The target is a helix-turn-helix transcriptional regulator from Cyanophyceae.

Target sequence: MSNDVPQSKESPLKRRREELGLTQRDIGLALGKTDQTISNWETGIYEPKMTPREFKKLCKVLQWSLEDIPEDFGPPAFSKA

Starting antibody Fv, with heavy chain (HC) and light chain (LC) each numbered sequentially: VH: QVQLQQSGSEMARPGASVKLPCKASGDSSTFAYIHWVKQRHGHGPEWIGNIITTVEYINYAEKFKNKVTLTVDRSSRTVYMHLSRLTSEDSAVYYCTRLGGFISNGYWGQGTSLTVSS VL: DILMTQTPLSLPVSLGDQASISCRSSQNLLNHNDEPYLEWYLQRPGQSPKLLIYKVSNRASGVPDRFSGSGSGTDFTLKISRVEAEDLGIYYCFQDFDYPRTFGGGTKLEIK

Predicted starting complex, target first:
Amino acid sequence: MSNDVPQSKESPLKRRREELGLTQRDIGLALGKTDQTISNWETGIYEPKMTPREFKKLCKVLQWSLEDIPEDFGPPAFSKA
Amino acid sequence: QVQLQQSGSEMARPGASVKLPCKASGDSSTFAYIHWVKQRHGHGPEWIGNIITTVEYINYAEKFKNKVTLTVDRSSRTVYMHLSRLTSEDSAVYYCTRLGGFISNGYWGQGTSLTVSS
Amino acid sequence: DILMTQTPLSLPVSLGDQASISCRSSQNLLNHNDEPYLEWYLQRPGQSPKLLIYKVSNRASGVPDRFSGSGSGTDFTLKISRVEAEDLGIYYCFQDFDYPRTFGGGTKLEIK
Repeated sequence: MSNDVPQSKESPLKRRREELGLTQRDIGLALGKTDQTISNWETGIYEPKMTPREFKKLCKVLQWSLEDIPEDFGPPAFSKA
Repeated sequence: QVQLQQSGSEMARPGASVKLPCKASGDSSTFAYIHWVKQRHGHGPEWIGNIITTVEYINYAEKFKNKVTLTVDRSSRTVYMHLSRLTSEDSAVYYCTRLGGFISNGYWGQGTSLTVSS
Repeated sequence: DILMTQTPLSLPVSLGDQASISCRSSQNLLNHNDEPYLEWYLQRPGQSPKLLIYKVSNRASGVPDRFSGSGSGTDFTLKISRVEAEDLGIYYCFQDFDYPRTFGGGTKLEIK
């Protein structure tokens, strides 16, 4: 059991995508990326890399303001509050 | 509670065009991603296409590519489905919906009944 | 296109019966995270479809626990443990895995 318990262990990208009803393929197609790339961002296997144009588009798709943008798209590393 | 508002009935003559509205109310998530579905009387639903409204990214099923155009007016939170060159085969109920129930029951409009008659 | 095949086309029941509806997809519906994109809808007469089950086995909000979904790969089942009058209508399976999205042909649950 974690000794400093944040309640959510899930990818912020996945959570937001699912809140909006979007599949990984939906996001991939909108950005010109594969659904595998979106999956890799959600699992934390790869650090997301994209052009500023692609990032602006992602933020519009997910309706993220600057304050909404998570530092990591994958599951958060455990941290002591 | 009604989240996606559609007109109830529309009538058109063959060869005409029609513009079917789907107006979202509630929070921005309801409007983010809208699908359209056709259902002819006595038949199952057919997926027409969808739109990611904030970037106007649109996908169509191949059979509808030359029949349907989706547009959005973000200020009125309304998606429009334009149907062109109408025939009697276009007579159906057309639903707009947020498909996928990852968090909720989904949001389906009540449907617009389109009748195309000479 | 992913073909969604439902059986039976018509399922006559008495109230209180158990009902079982089958759906088979022409392709596996799992994404790269092994999440299945299979849903079940009920359309009552004169109404819009209503989501019952998402991701094969998760009940949507407000759906009674007499509804259960199961399956894997390409074979999926919706079960109703005790049919009530409000359960009558046409059931559709649906895949949200690939473009174009597709529905099954429907199963009409009706009184004998």

All structures and outcomes here are computed predictions, not measurements.

Owing to HC serine 28 to threonine, HC isoleucine 52 to methionine and LC asparagine 33 to leucine, the complex is predicted to weaken. HC Thr28 loses the hydrogen bond to target Gln63, and HC Met52 trades target Leu22 for Ala30. LC Leu33 has no polar group to maintain the asparagine's bonds to target Gln24 and Ser39. Any of these could be responsible, and the starting design remains the baseline.

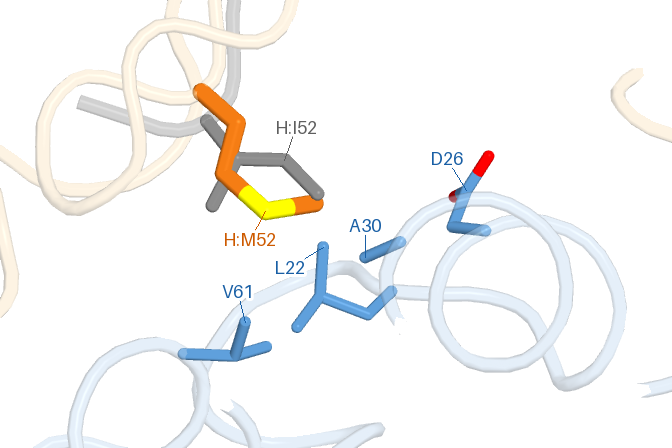
HC isoleucine 52 to methionine, with the old side chain gray, the new one orange, and target Leu22, Asp26, Ala30 and Val61 blue. Each close-up shows one of several predicted models, with close polar atoms joined by dashes; only those that persist from model to model count as bonds in the text.

The mutant HC threonine 54 to valine behaves as a compromised binder in the prediction. The threonine hydrogen-bonds to the backbone of target Lys60 and rests against Gln63, whereas valine only grazes Lys60 and Val61. The side chains are nearly the same shape, so the missing hydroxyl is the likely cause.

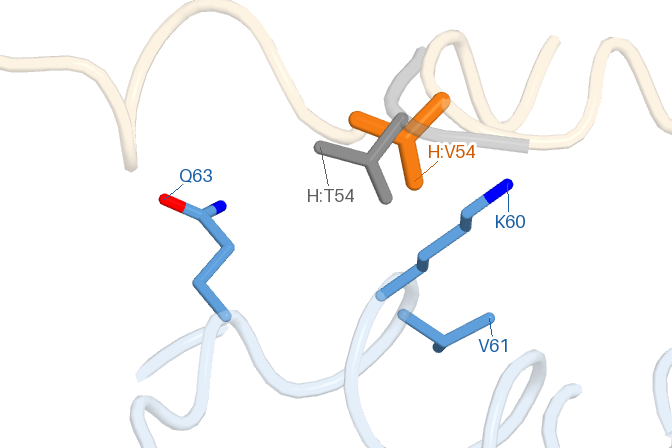
HC threonine 54 to valine, with target Lys60, Val61 and Gln63.

Changing HC serine 29 to tryptophan weakens predicted affinity. The indole settles against target Leu20, which serine hardly reaches, but HC Ala32 loses that same leucine and HC Ser28 loses its bond to target Gln63. The large ring probably disturbs its own loop.

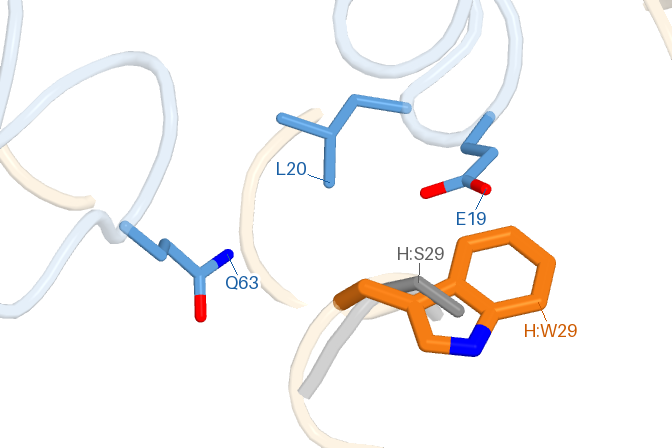
HC serine 29 to tryptophan, with target Glu19, Leu20 and Gln63.

With HC tyrosine 57 to phenylalanine, the modelled complex strengthens, and this becomes the baseline. Both rings lie against target Leu29 and Ala30, a nonpolar patch that may suit a ring without a hydroxyl. Elsewhere, HC Arg98 gains target Leu20 and the Glu19 backbone, and HC Phe102 reaches target Thr23, though the contacts do not establish the cause.

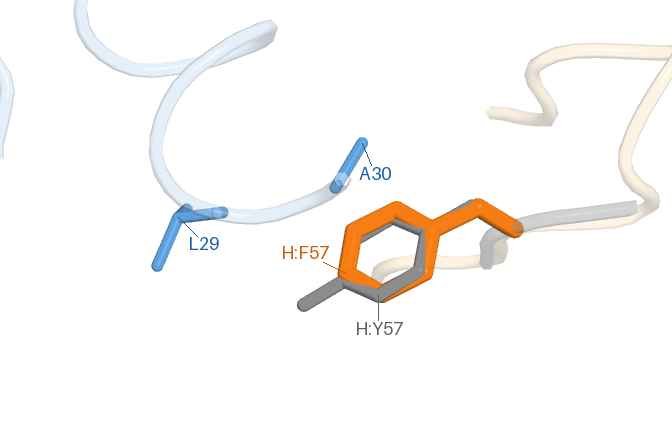
HC tyrosine 57 to phenylalanine, with target Leu29 and Ala30.

The mutant pairing HC threonine 54 to serine with LC tyrosine 99 to tryptophan is predicted to be a much poorer binder. HC Ser54 keeps the bond to the target Lys60 backbone but no longer leans on Gln63. LC Trp99 still covers target Arg25 and Leu29, yet gives up the hydrogen bond to Asp26. That bond is a plausible culprit, although the edits are not separated.

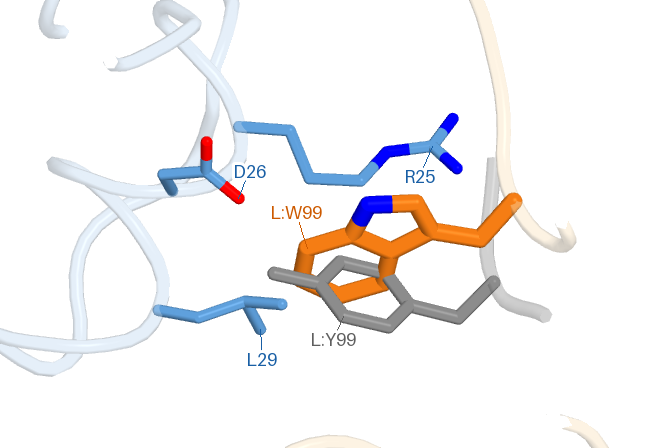
LC tyrosine 99 to tryptophan, with target Arg25, Asp26 and Leu29.

Combining HC valine 55 to isoleucine with LC asparagine 33 to glutamine improves predicted affinity, and both enter the baseline. HC Ile55 adds target Lys57 to its contacts with Lys60 and Val61. LC Gln33 releases target Gln24, keeps Ser39, bonds to Lys14 and Glu42, and touches Thr43, while LC Tyr37 gains a bond to target Arg17. Each edit adds a carbon without changing character, so either may help through longer reach.

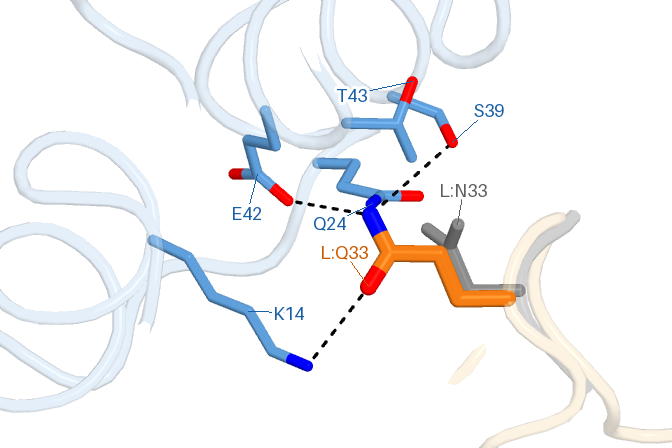
LC asparagine 33 to glutamine, with target Lys14, Gln24, Ser39, Glu42 and Thr43.

Owing to HC serine 28 to aspartate, LC aspartate 96 to leucine and LC arginine 101 to proline, the complex is expected to weaken. HC Asp28 loses the hydrogen bonding to target Gln63, and LC Pro101 cannot replace the salt bridge to target Asp26. LC position 96 only brushes target Thr23 either way, so the lost polar contacts seem the better explanation.

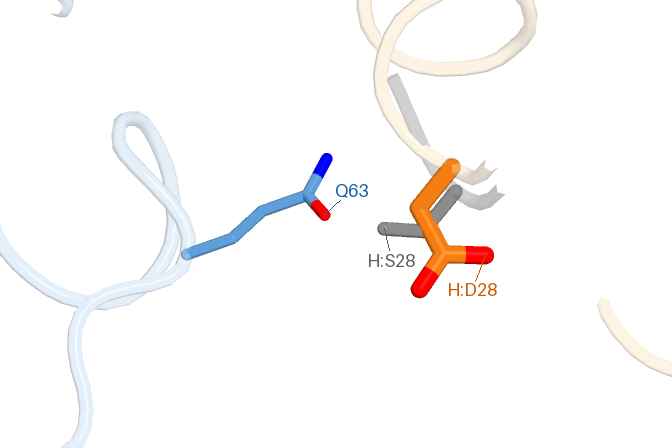
HC serine 28 to aspartate, with target Gln63.

The mutant HC tyrosine 33 to tryptophan is modelled as a weaker binder. The indole stays against target Gly21 and Leu22 but loses the tyrosine's packing and hydrogen bond with Asp26, and HC Thr54 slips off target Gln63. The larger ring may simply fit this space poorly.

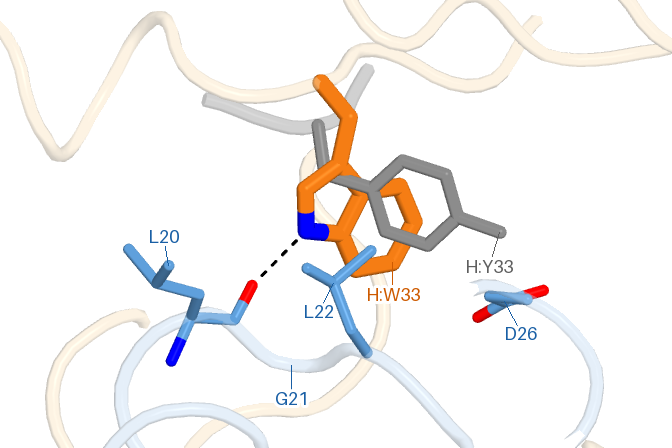
HC tyrosine 33 to tryptophan, with target Leu20, Gly21, Leu22 and Asp26.

Together, HC isoleucine 52 to valine, HC arginine 98 to lysine and HC isoleucine 103 to valine lower predicted affinity. HC Lys98 preserves the contacts with target Leu20 and the Glu19 backbone. HC Val52 holds target Val61 but falls short of Leu22, and HC Val103 loses a marginal touch on target Glu19. Thinner hydrophobic packing at HC position 52 is a reasonable suspect.

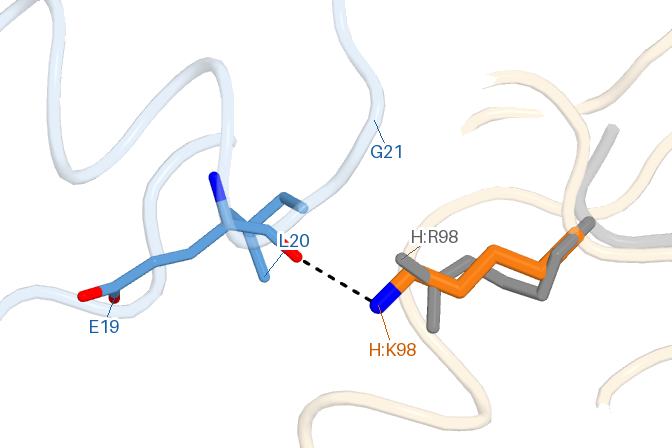
HC arginine 98 to lysine, with target Glu19, Leu20 and Gly21.

With HC phenylalanine 57 to tyrosine and HC phenylalanine 102 to aspartate, the computed complex weakens. HC Tyr57 still lies on target Leu29 and Ala30, but this undoes an edit that helps on its own. HC Asp102 puts a carboxylate beside target Glu18, where repulsion may add to the cost.

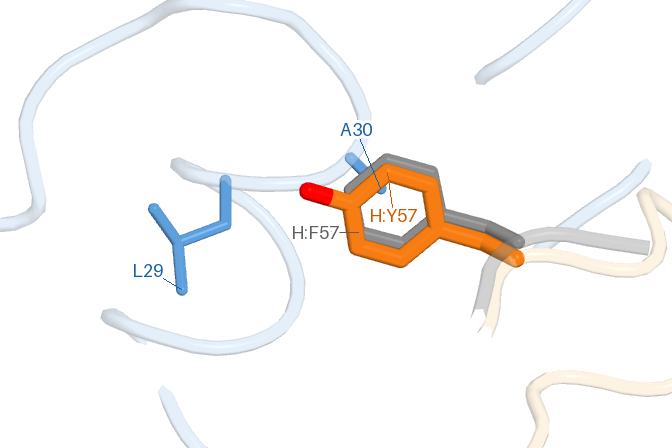
HC phenylalanine 57 to tyrosine, with target Leu29 and Ala30.

The mutant carrying HC phenylalanine 57 to tryptophan and LC tyrosine 99 to serine behaves as a severely compromised binder in the prediction. HC Trp57 retains target Leu29 and Ala30. LC Ser99 drops out of the interface, leaving target Arg25, Asp26 and Leu29 without the tyrosine's ring and hydroxyl. This points toward the LC edit without clearing the tryptophan.

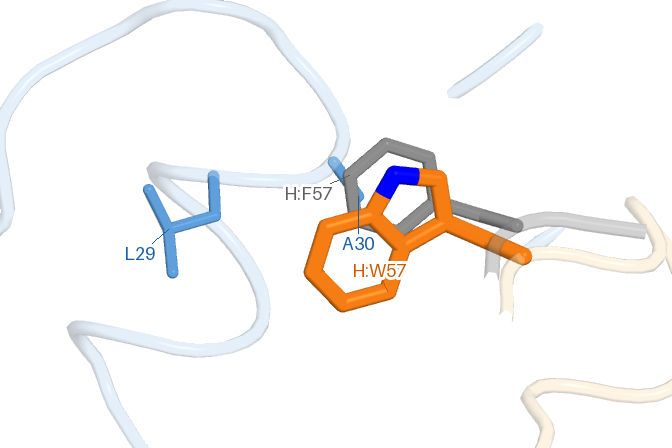
HC phenylalanine 57 to tryptophan, with target Leu29 and Ala30.

Introducing HC isoleucine 52 to tryptophan, LC histidine 32 to glutamine and LC tyrosine 99 to histidine sharply reduces predicted affinity. LC Gln32 touches target Asp35 and Gln36 but no longer hydrogen-bonds to them, and LC His99 keeps only target Leu29, losing Arg25 and Asp26. HC Trp52 adds contact with target Asp26, while HC Ser28 comes away from target Gln63. The added bulk apparently cannot offset such widespread loss of hydrogen bonding.

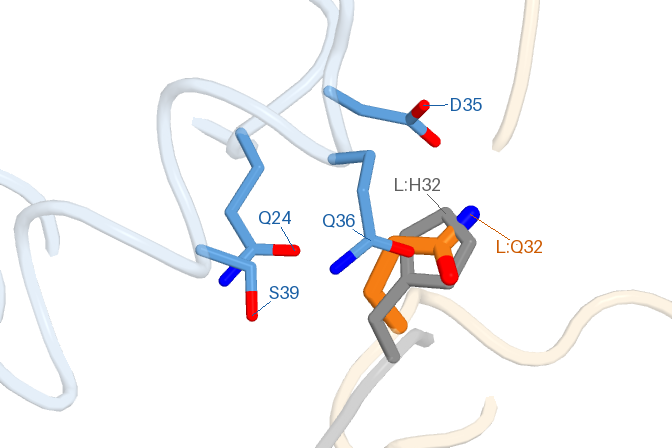
LC histidine 32 to glutamine, with target Gln24, Asp35, Gln36 and Ser39.

After HC serine 28 to threonine, HC arginine 98 to asparagine and HC isoleucine 103 to valine, the complex is predicted to hold about as before, and the baseline stays. Here HC Thr28 does keep the bonds to target Gln63. HC Asn98 loses target Glu19 and Leu20, while HC Val103 moves onto target Glu18 and Glu19. Either the arginine matters little or the new packing compensates.

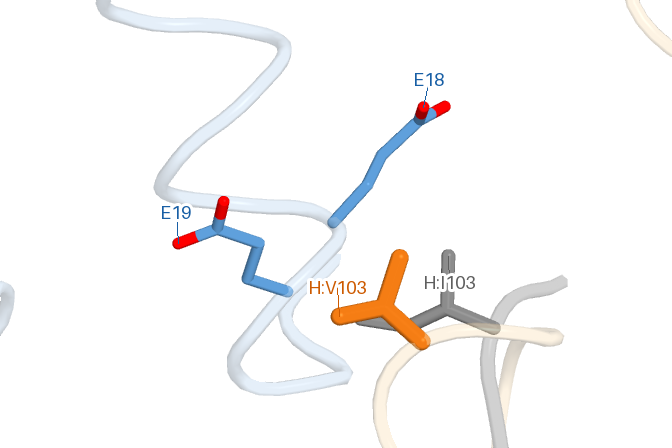
HC isoleucine 103 to valine, with target Glu18 and Glu19.

The mutant with HC phenylalanine 102 to glycine and LC histidine 32 to asparagine is predicted to bind much like the baseline, and is not kept. HC Gly102 leaves target Glu18. LC Asn32 bonds to target Gln36 but not Asp35, and LC Tyr37 loses target Arg17. These lost contacts appear dispensable in this setting.

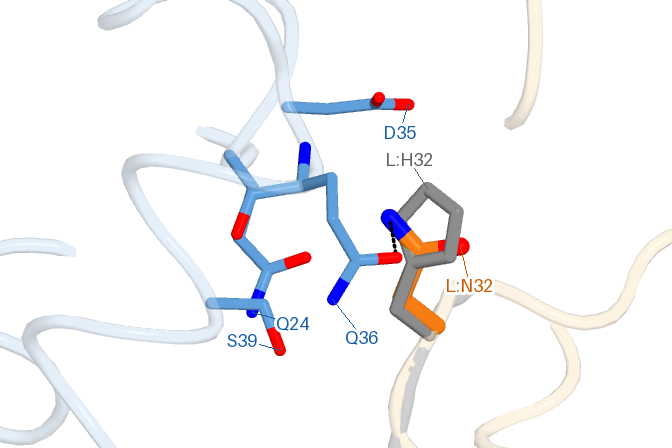
LC histidine 32 to asparagine, with target Gln24, Asp35, Gln36 and Ser39.

Taken together, HC tyrosine 33 to leucine, LC histidine 32 to asparagine and LC aspartate 96 to asparagine improve predicted affinity, and all join the baseline. HC Leu33 keeps target Leu22 while giving up Gly21 and Asp26, so the tyrosine's hydrogen bond is evidently not essential. LC Asn32 bonds to both target Asp35 and Gln36, as histidine does, and HC Ala32 regains target Leu20. LC Asn96 still only skims target Thr23, though shedding a negative charge might suit a site with several acidic residues. The contacts do not clearly explain the gain.

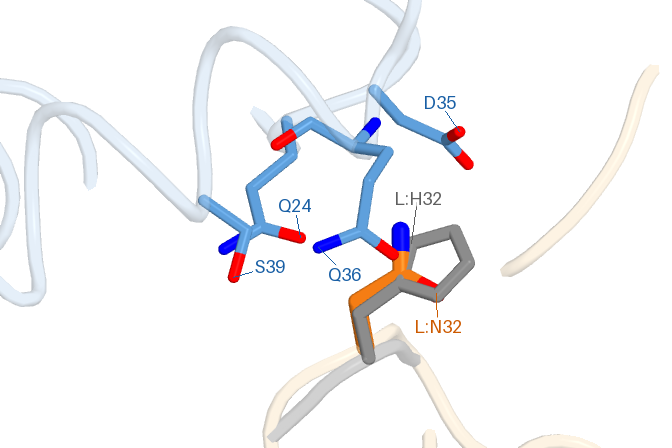
LC histidine 32 to asparagine, shown beside target Gln24, Asp35, Gln36 and Ser39.

With HC threonine 54 to asparagine and HC phenylalanine 102 to leucine, the modelled complex stays about as strong, and neither edit is kept. HC Asn54 loses target Gln63 but preserves the bond to the Lys60 backbone, consistent with that bond being what matters here. HC Leu102 takes the ring's place against target Glu18.

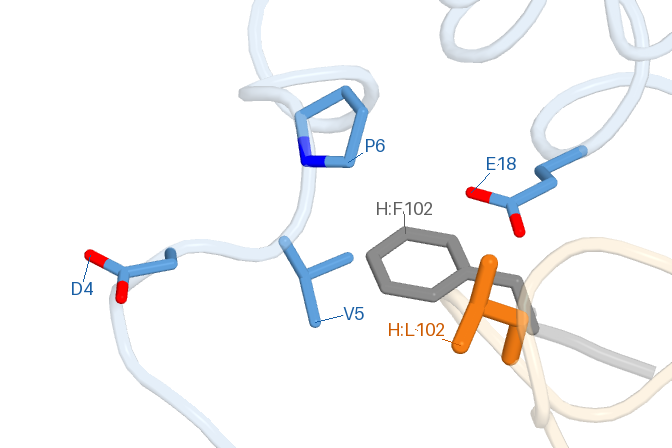
HC phenylalanine 102 to leucine, with target Asp4, Val5, Pro6 and Glu18.

The mutant with LC tyrosine 54 to arginine and LC arginine 101 to lysine behaves as a roughly equivalent binder in the prediction, leaving the baseline unchanged. LC position 54, in the framework, makes no lasting target contact with either side chain. LC Lys101 maintains the salt bridge to target Asp26, suggesting that either positive residue will serve.

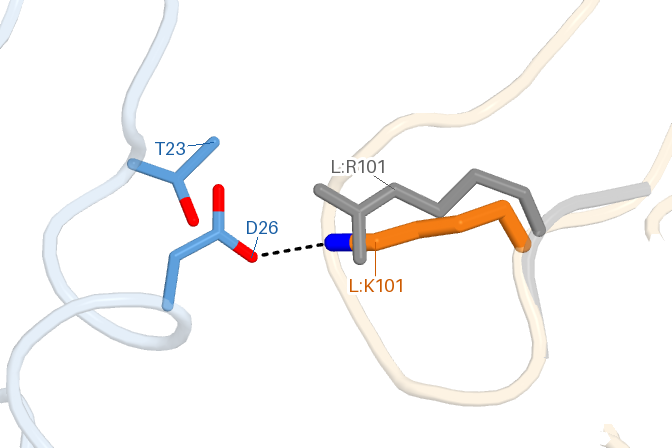
LC arginine 101 to lysine, with target Thr23 and Asp26.

The best design overall carries HC Leu33, Ile55 and Phe57 with LC Asn32, Gln33 and Asn96. It is predicted to be a far better binder than the start, with a confidently modelled interface.

Its sequence: VH: QVQLQQSGSEMARPGASVKLPCKASGDSSTFALIHWVKQRHGHGPEWIGNIITTIEFINYAEKFKNKVTLTVDRSSRTVYMHLSRLTSEDSAVYYCTRLGGFISNGYWGQGTSLTVSS VL: DILMTQTPLSLPVSLGDQASISCRSSQNLLNNQDEPYLEWYLQRPGQSPKLLIYKVSNRASGVPDRFSGSGSGTDFTLKISRVEAEDLGIYYCFQNFDYPRTFGGGTKLEIK

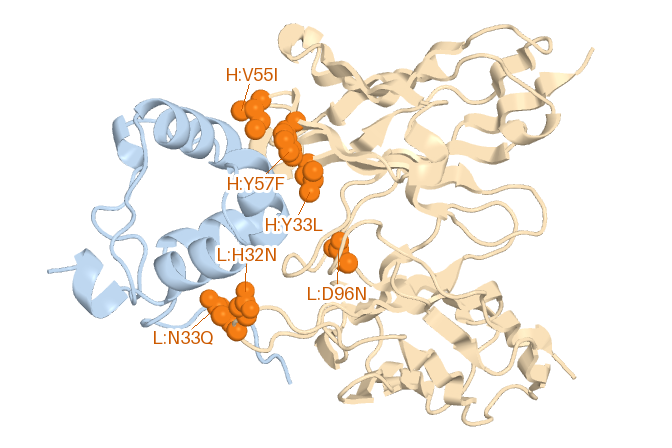
The whole final complex, with the target pale blue, the binder pale orange and side chains that differ from the start as orange spheres.

Against this target, the predictions favor moderately sized hydrophobic residues on the HC side: leucine at 33 and isoleucine at 52 and 55 around target Leu22 and Val61, and phenylalanine at 57 on target Leu29 and Ala30. Only the phenylalanine's benefit is isolated. Beside that patch, they favor a hydrogen-bond donor at HC 54 for the target Lys60 backbone and a small hydroxyl residue at HC 28 for target Gln63.

On the LC side, they favor polar partners: tyrosine at 99 and a positive charge at 101 for target Asp26, asparagine or histidine at 32 for target Asp35 and Gln36, and glutamine at 33 for target Lys14, Ser39 and Glu42. Every large predicted loss involves replacing LC Tyr99, though always alongside other edits. HC 102 is tolerant, but an acid there faces target Glu18. The predictions argue against stripping polar groups from HC 54 or LC 33, and against adding tryptophan, since every mutant containing a new one fares worse.